# Fitting a Nanobody to a Bacterial Plasmid Stabilization Protein

A surface that mixes hydrophobic side chains with charges of both signs poses a chemical problem: a binder must cover the nonpolar parts without leaving polar groups cut off from water and unpaired. Here that surface spans helices and strands of a bacterial plasmid stabilization protein, and the binder is a nanobody (VHH).

Target sequence: MYKIFPYKKAVKYYESLDDKTAKRVNNAIEAISKNPFEGAHIKRLRGTHEGKYRYAVGDLRIVYRVNAEDKTILIEAIGPRGDIYK

Starting nanobody: EVQLVESGGGLVQPGRSLTLSCAASGFTLSTYYAGWYRQAPGKQRELVAAIYGGDTFYADSVKGRFTISRDNAKNSIYLQMNSLRPEDTALYYCAALDFSIWKRYWGQGTQVTVSS

Backbone model:
């Protein structure tokens, strides 16, 4: 399994979530840690976000990068899909 | 075994102060995102204050009144609560989040009641 390393802004957004939504994000992060590259909810990003991935959780997105050498997932942002790619 | 034990809660009058303590065992608290959460009856649990590395975080409702601190030698965090208000009445929990596995550990909670 991959280790998780979140950015401060991702943690801040996570702490704003209600319990039900936080549980769904917890499940998503567990899924990402097991296979960060492929899955129904995973999309590789292009353009200005090249080298990043997103995991869809309803209307939320988890944006992350993978350091395969260290087996680490950098959680860069968690937020609404309309705001997350900034 | 990971344990978090809160203490310092009680009944106090509005405008007074309390200090909550949380002692950790089974892990080194300073490497975790650690903090205080509270839950009033019928409400959702909310973050009050957190500490991670050299950074602190506060809910807007407590800024300027509450201060979180950490004592690494005692493997403990504290919440200094000044200018207490009736709306601060809640069960206060200590918690620590292990980011590497995305797992949070909770204490059992300590009651703070602010009433005349």
């Amino acid at each position: 399994m991959y280790k998780i390393f979140p950015y401060k802004k991702a943690v801040k957004y996570y702490e704003s979530l209600d319990d039900k939504t936080a549980k769904r994000v917890n499940n998503a992060i567990e899924a990402i840690s097991k296979n960060p590259f492929e899955g129904a909810h995973i999309k590789r990003l292009r353009g200005t976000h090249e080298g990043k991935y997103r995991y869809a959780v309803g209307d939320l997105r988890i944006v992350y990068r993978v350091n395969a050498e260290d087996k680490t997932i950098l959680i860069e942002a968690i937020g609404p899909r309309g705001d997350i790619y900034k | 075994e990971v344990q978090l034990v809160e203490s310092g809660g009680g009944l106090v009058q509005p405008g007074r102060s309390l200090t909550l303590s949380c002692a950790a065992s089974g892990f080194t608290l300073s490497t975790y995102y650690a903090g205080w959460y509270r839950q009033a009856p019928g409400k959702q649990r909310e973050l009050v204050a957190a500490i991670y590395g050299g950074d602190t975080f506060y809910a807007d409702s407590v800024k300027g009144r509450f201060t979180i601190s950490r004592d690494n030698a005692k493997n403990s965090i504290y919440l200094q609560m000044n200018s207490l208000r009736p709306e601060d009445t809640a069960l206060y929990y200590c918690a620590a989040l292990d980011f590497s596995i995305w797992k949070r550990y909770w204490g059992q909670g300590t009651q703070v009641t602010v009433s005349s």

All structures and binding outcomes here are computed, not measured. Numbering is sequential along each chain and follows no antibody scheme. Every substitution is made in the binder, and each variant is compared with the incumbent, the best design so far.

## 1. Y33R

What is your best estimate: does Y33R strengthen, weaken or preserve binding? It strengthens binding, by this prediction.

In CDR1, Tyr33 rests against the target's Val11 and Glu15. Arginine keeps both contacts and adds a salt bridge to Glu15, which loses its links to binder Tyr37 and Arg104. Elsewhere, binder Arg45 pairs with target Asp19, while binder Leu97 and Trp102 reach target Tyr14 and Ile78, respectively. Removing the rigid ring may let the interface settle differently, so the new charge need not be the cause. Y33R is carried forward.

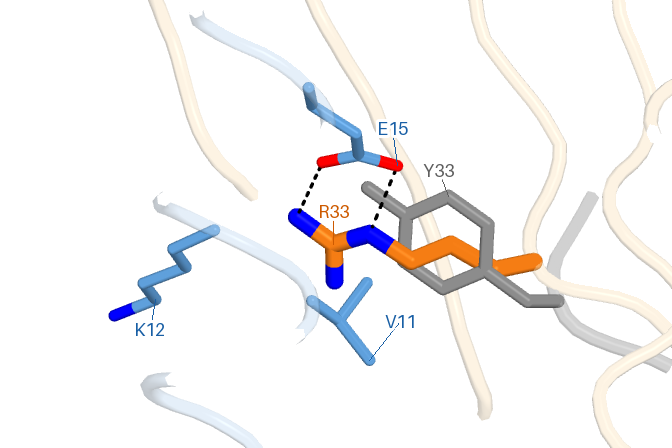
Y33R is shown with the old side chain in gray, the new one in orange, and target Val11, Lys12 and Glu15 in blue. Throughout, dashed lines are the polar contacts of just the one model drawn; the text follows the consensus of the predictions, so the two can differ.

## 2. L97K

Which bin fits L97K: stronger binder, weaker binder or no change? A far weaker binder is predicted.

Leu97 in CDR3 lies against the target's Tyr14. With lysine, the nanobody cannot be placed reliably, so there are no new contacts to read. A charge is probably costly to bury at this hydrophobic contact. Leu97 stays.

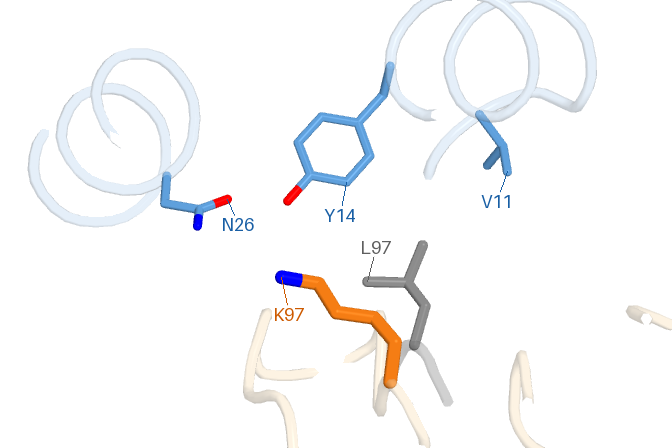
L97K is shown with target Val11, Tyr14 and Asn26.

## 3. S100Q

Would S100Q be a step backward for this binder? No, the prediction is more like standing still.

Ser100 in CDR3 forms a backbone-to-backbone hydrogen bond with Ile4 on a target strand, and glutamine does the same. Such a bond uses no side-chain atoms, which may explain the tolerance, although binder Trp102 loses touch with target Ile78. The incumbent keeps serine.

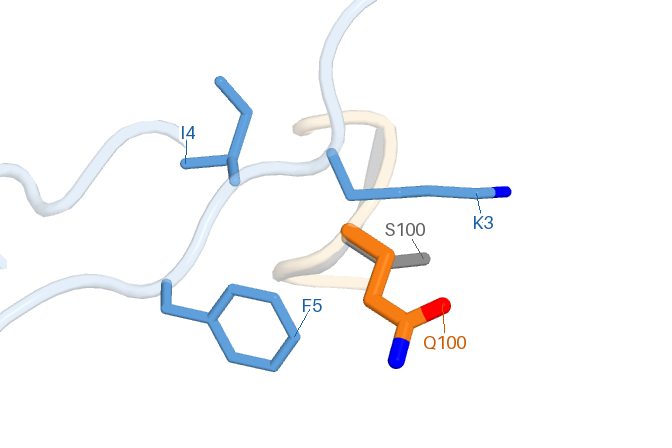
S100Q is shown with target Lys3, Ile4 and Phe5.

## 4. W102F

Do you expect W102F to strengthen, weaken or preserve binding? It greatly weakens predicted binding.

Trp102 in CDR3 contacts the target's Ile4, Pro6, Tyr14, Asn26, Ile29 and Ile78, and hydrogen-bonds to Asn26. The phenylalanine variant yields no trustworthy complex. Its smaller ring, lacking the indole NH, plausibly anchors the loop less well. Trp102 stays.

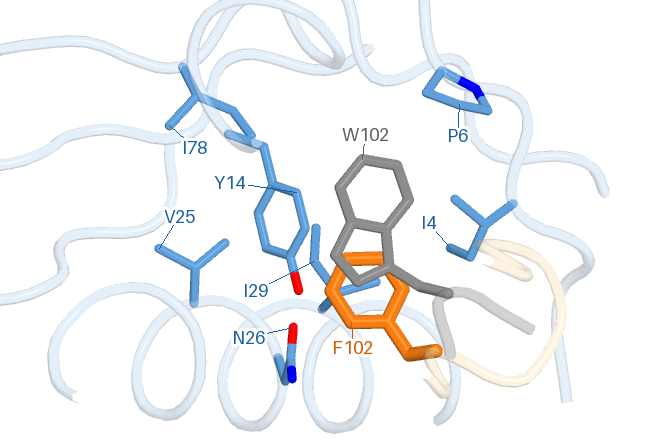
W102F is shown among target Ile4, Pro6, Tyr14, Asn26, Ile29 and Ile78.

## 5. D55W

Where would you sort D55W: stronger, weaker or unchanged? Much weaker, as modelled.

Asp55 in CDR2 makes a salt bridge with the target's Lys8. No dependable binding arrangement emerges with tryptophan. The loss of the charge pair, the added bulk or both could be responsible. The incumbent retains aspartate.

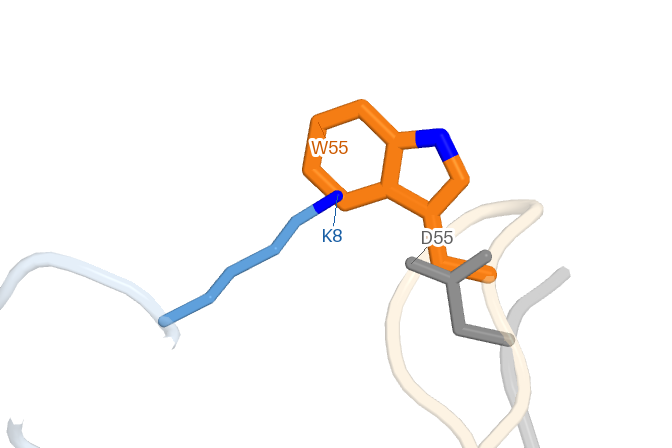
D55W is shown with target Lys8.

## 6. R104L

Would R104L set this binder back? Yes, predicted binding worsens sharply.

Arg104 in CDR3 leans on the target's Tyr14, whereas the leucine variant has no convincing placement. Hydrophobicity alone seems insufficient here. Arginine offers reach and a flat, positive tip, which may suit an aromatic ring beside the target's acidic Glu15. Arg104 stays.

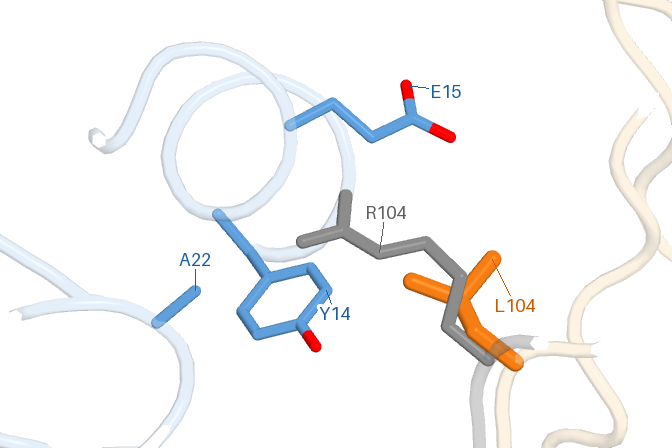
R104L is shown with target Tyr14, Glu15 and Ala22.

## 7. F99L

By your estimate, does F99L strengthen, weaken or preserve binding? It strengthens computed binding by a wide margin.

Phe99 in CDR3 sits against the target's Pro6 and Val11, and leucine touches the same residues, so these contacts do not explain the gain. A smaller, branched side chain may fit this nonpolar patch more comfortably than a ring. F99L joins Y33R in the incumbent.

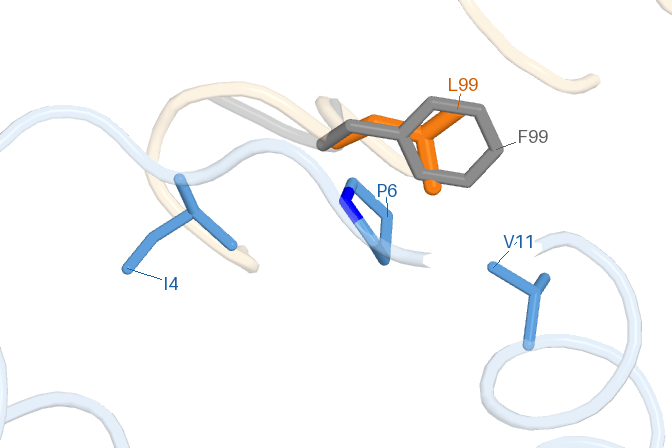
F99L is shown with target Ile4, Pro6 and Val11.

## 8. W102T

Does W102T belong under stronger binder, weaker binder or no change? Far weaker binder, the prediction says.

In this incumbent, Trp102 nestles among the target's Pro6, Val11, Tyr14, Asn26, Ile29 and Ile78, still hydrogen-bonded to Asn26. Threonine reaches only target Ile29 and Glu30. Binder Leu99 leaves its patch, and the backbone bond from binder Ser100 breaks. New contacts from binder Phe57, Ser100 and Ile101 apparently cannot compensate, suggesting that tryptophan also holds its neighbours in place. The substitution is dropped.

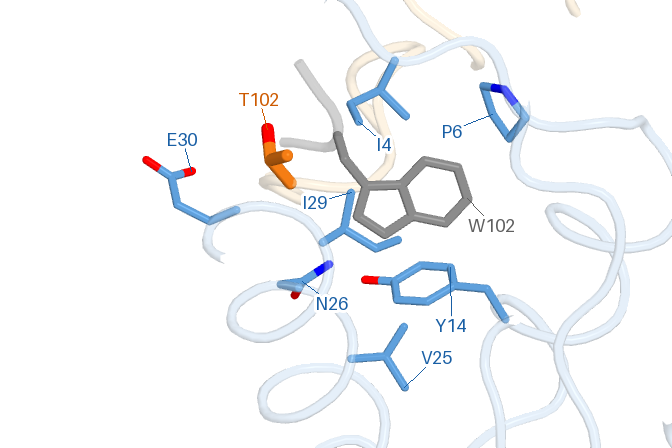
W102T is shown among target Ile4, Pro6, Tyr14, Asn26, Ile29 and Glu30.

## 9. R33A

Is R33A a step backward? No, predicted binding stays about where it is.

Alanine gives up the salt bridge to the target's Glu15 and only grazes that residue and Val11. Meanwhile, binder Tyr52 meets target Lys8, and binder Phe57 settles against target Lys12. Either these contacts offset the loss or the salt bridge contributes little. Arg33 remains in the incumbent.

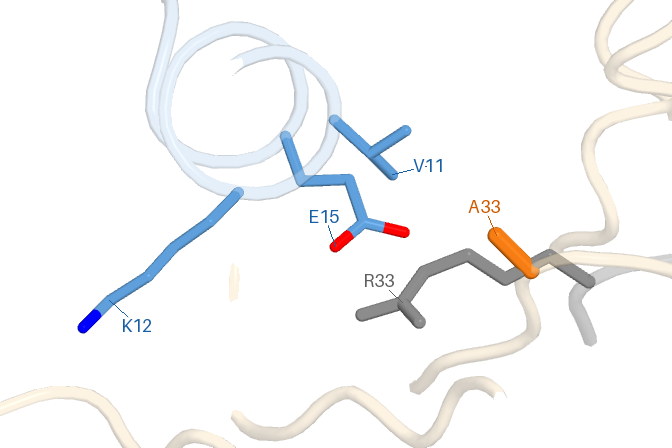
R33A is shown with target Val11, Lys12 and Glu15.

## 10. L99Y

Would you estimate that L99Y strengthens, weakens or preserves binding? It weakens binding greatly, by this prediction.

Tyrosine touches the target's Pro6 and Val11 just as leucine does, but binder Leu97 loses contact with target Tyr14. Since phenylalanine also trails leucine, an aromatic ring is probably too bulky or rigid for this spot. Leu99 stays.

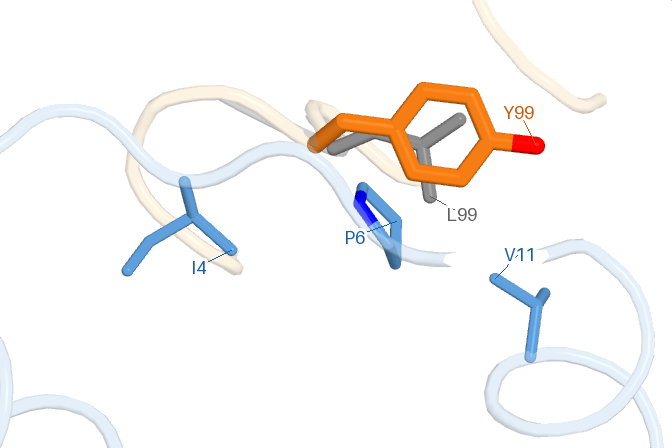
L99Y is shown with target Ile4, Pro6 and Val11.

## 11. R104E

Which bin takes R104E: stronger, weaker or no change? Much weaker, as computed.

Glutamate trades arginine's packing against the target's Tyr14 for a hydrogen bond to it. The nanobody shifts, and its Trp102 parts from target Ile78. Repulsion from the target's nearby Glu15 may outweigh the new bond. The incumbent keeps arginine.

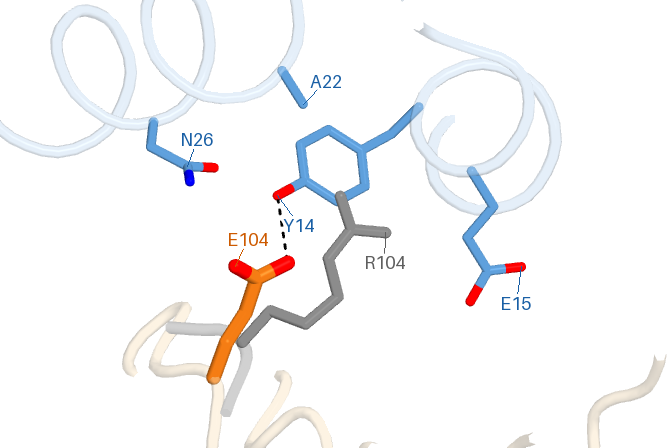
R104E is shown with target Tyr14, Glu15, Ala22 and Asn26.

## 12. W102K

Would the binder lose ground with W102K? Yes, modelled binding falls steeply.

Lysine abandons tryptophan's largely hydrophobic pocket for a salt bridge with the target's Glu30, and the nanobody repositions. Binder Ile101 moves onto target Pro6, Val11 and Tyr14, while binder Leu99 loses its packing and Ser100 its backbone bond. A charge pair appears to be poor compensation for a well-seated ring. Trp102 is retained.

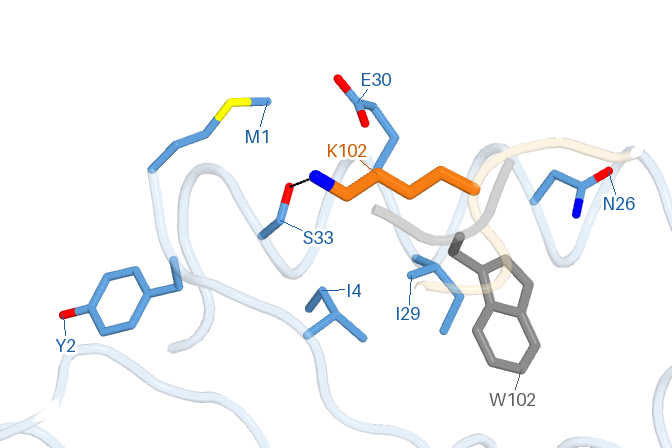
W102K is shown with target Ile4, Asn26, Ile29, Glu30 and Ser33.

## 13. R33Y

What is your estimate for R33Y: binding strengthened, weakened or preserved? Greatly weakened, according to the prediction.

Tyrosine still touches the target's Val11 and Glu15 but cannot form the salt bridge, and Glu15 turns back to binder Tyr37 and Arg104. Binder Leu97 and Arg104 both leave target Tyr14, and binder Arg45 loses target Asp19. Because alanine is tolerated, the likelier culprit is the ring and the accompanying rearrangement, more than the missing charge. Arg33 stays.

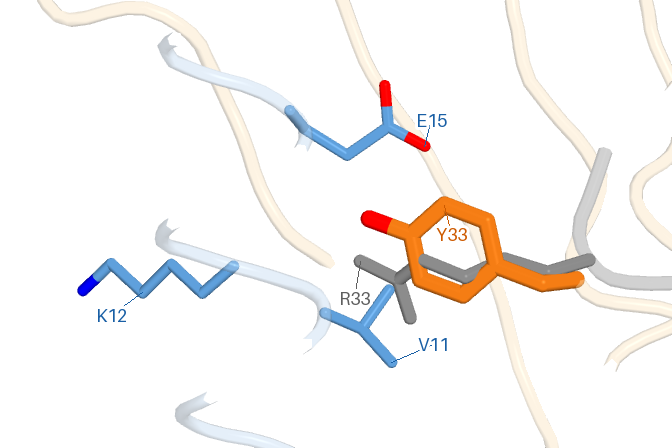
R33Y is shown with target Val11, Lys12 and Glu15.

## 14. W102F

With Leu99 now in the binder, how does W102F sort: stronger, weaker or no change? A weaker binder is predicted.

This time phenylalanine occupies the pocket, keeping the contacts with target Pro6, Val11, Tyr14, Ile29 and Ile78. It loses both the packing and the hydrogen bond at target Asn26, suggesting that tryptophan's extra size, its NH or both matter. The incumbent is unchanged.

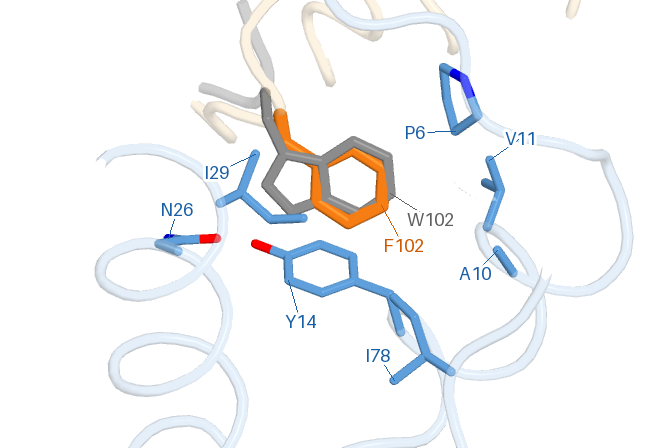
W102F is shown among target Pro6, Val11, Tyr14, Asn26, Ile29 and Ile78.

## 15. F57D

Would F57D be a step backward for this binder? No, it is a predicted step forward.

Phe57 in CDR2 merely brushes the target's Lys12. Aspartate forms salt bridges with both Lys8 and Lys12, a turn apart on the target helix. The gain plausibly comes from exchanging an underused hydrophobic ring for a charge that complements this basic patch, alongside binder Asp55. F57D is carried forward.

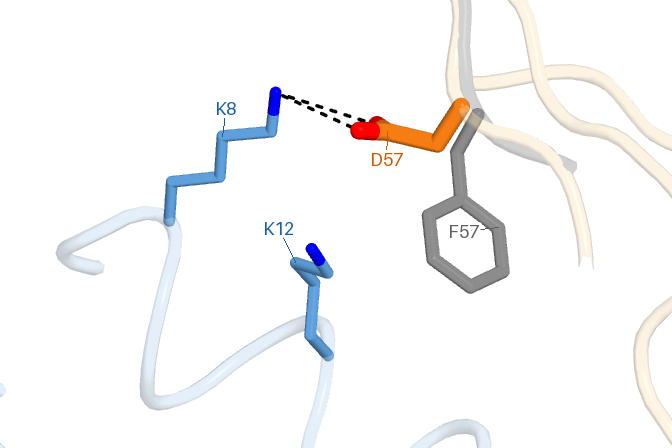
F57D is shown with target Lys8 and Lys12.

## 16. R104H

Do you estimate that R104H strengthens, weakens or preserves binding? It weakens predicted binding.

Histidine keeps arginine's contact with the target's Tyr14, but binder Leu97 loses that same partner and binder Trp102 loses target Ile78. Shorter and mostly uncharged, histidine may support the surrounding packing less well. Arg104 stays.

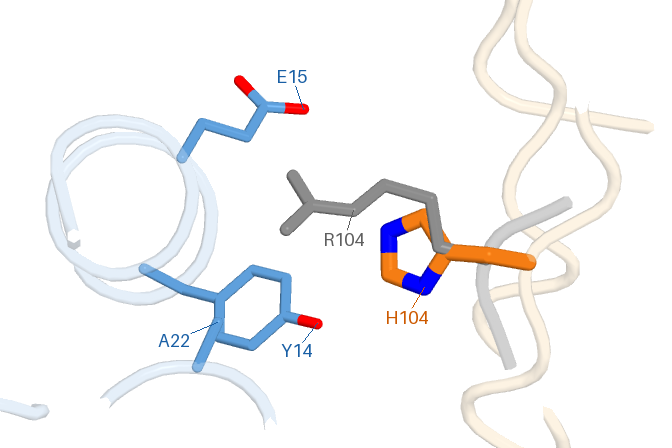
R104H is shown with target Tyr14, Glu15 and Ala22.

## What this target wants from a binder

The best design overall is Y33R + F57D + F99L, which has a confidently modelled interface and is predicted to bind far better than the start.

Final nanobody: EVQLVESGGGLVQPGRSLTLSCAASGFTLSTYRAGWYRQAPGKQRELVAAIYGGDTDYADSVKGRFTISRDNAKNSIYLQMNSLRPEDTALYYCAALDLSIWKRYWGQGTQVTVSS

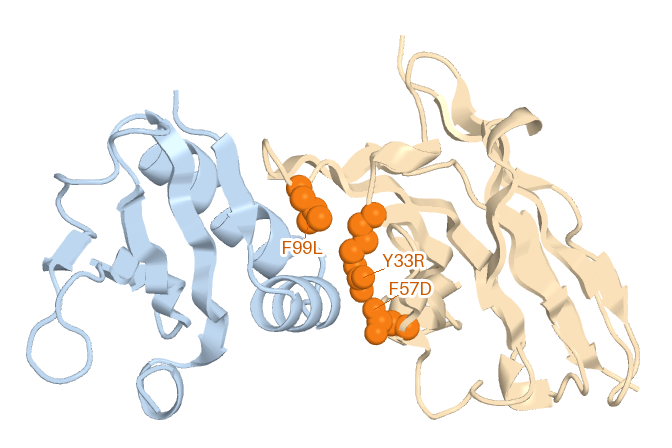
The whole final complex is shown with the target in pale blue, the binder in pale orange and the side chains of Y33R + F57D + F99L as orange spheres.

The predictions favor an interface built around the binder's CDR3. Trp102 fills a hydrophobic pocket while hydrogen-bonding to target Asn26, and a compact Leu99 covers target Pro6 and Val11. The binder's nonpolar Leu97 and long, positive Arg104 both lie against target Tyr14. Binder position 100 bonds through its backbone and accepts serine or glutamine.

Around that core, they favor complementary charges: binder Asp55 and Asp57 facing the target's Lys8 and Lys12 patch. In the binder's framework, Arg45 pairs with target Asp19, and Gln44 and Leu47 touch target Asp18 and Glu15, though no variant tests these positions. At binder position 33, arginine and alanine serve about equally.

The predictions disfavor tyrosine at binder position 33, aromatic rings at 99, lysine at 97, tryptophan at 55, and every replacement tried for Trp102 or Arg104, even those that make a new hydrogen bond or salt bridge.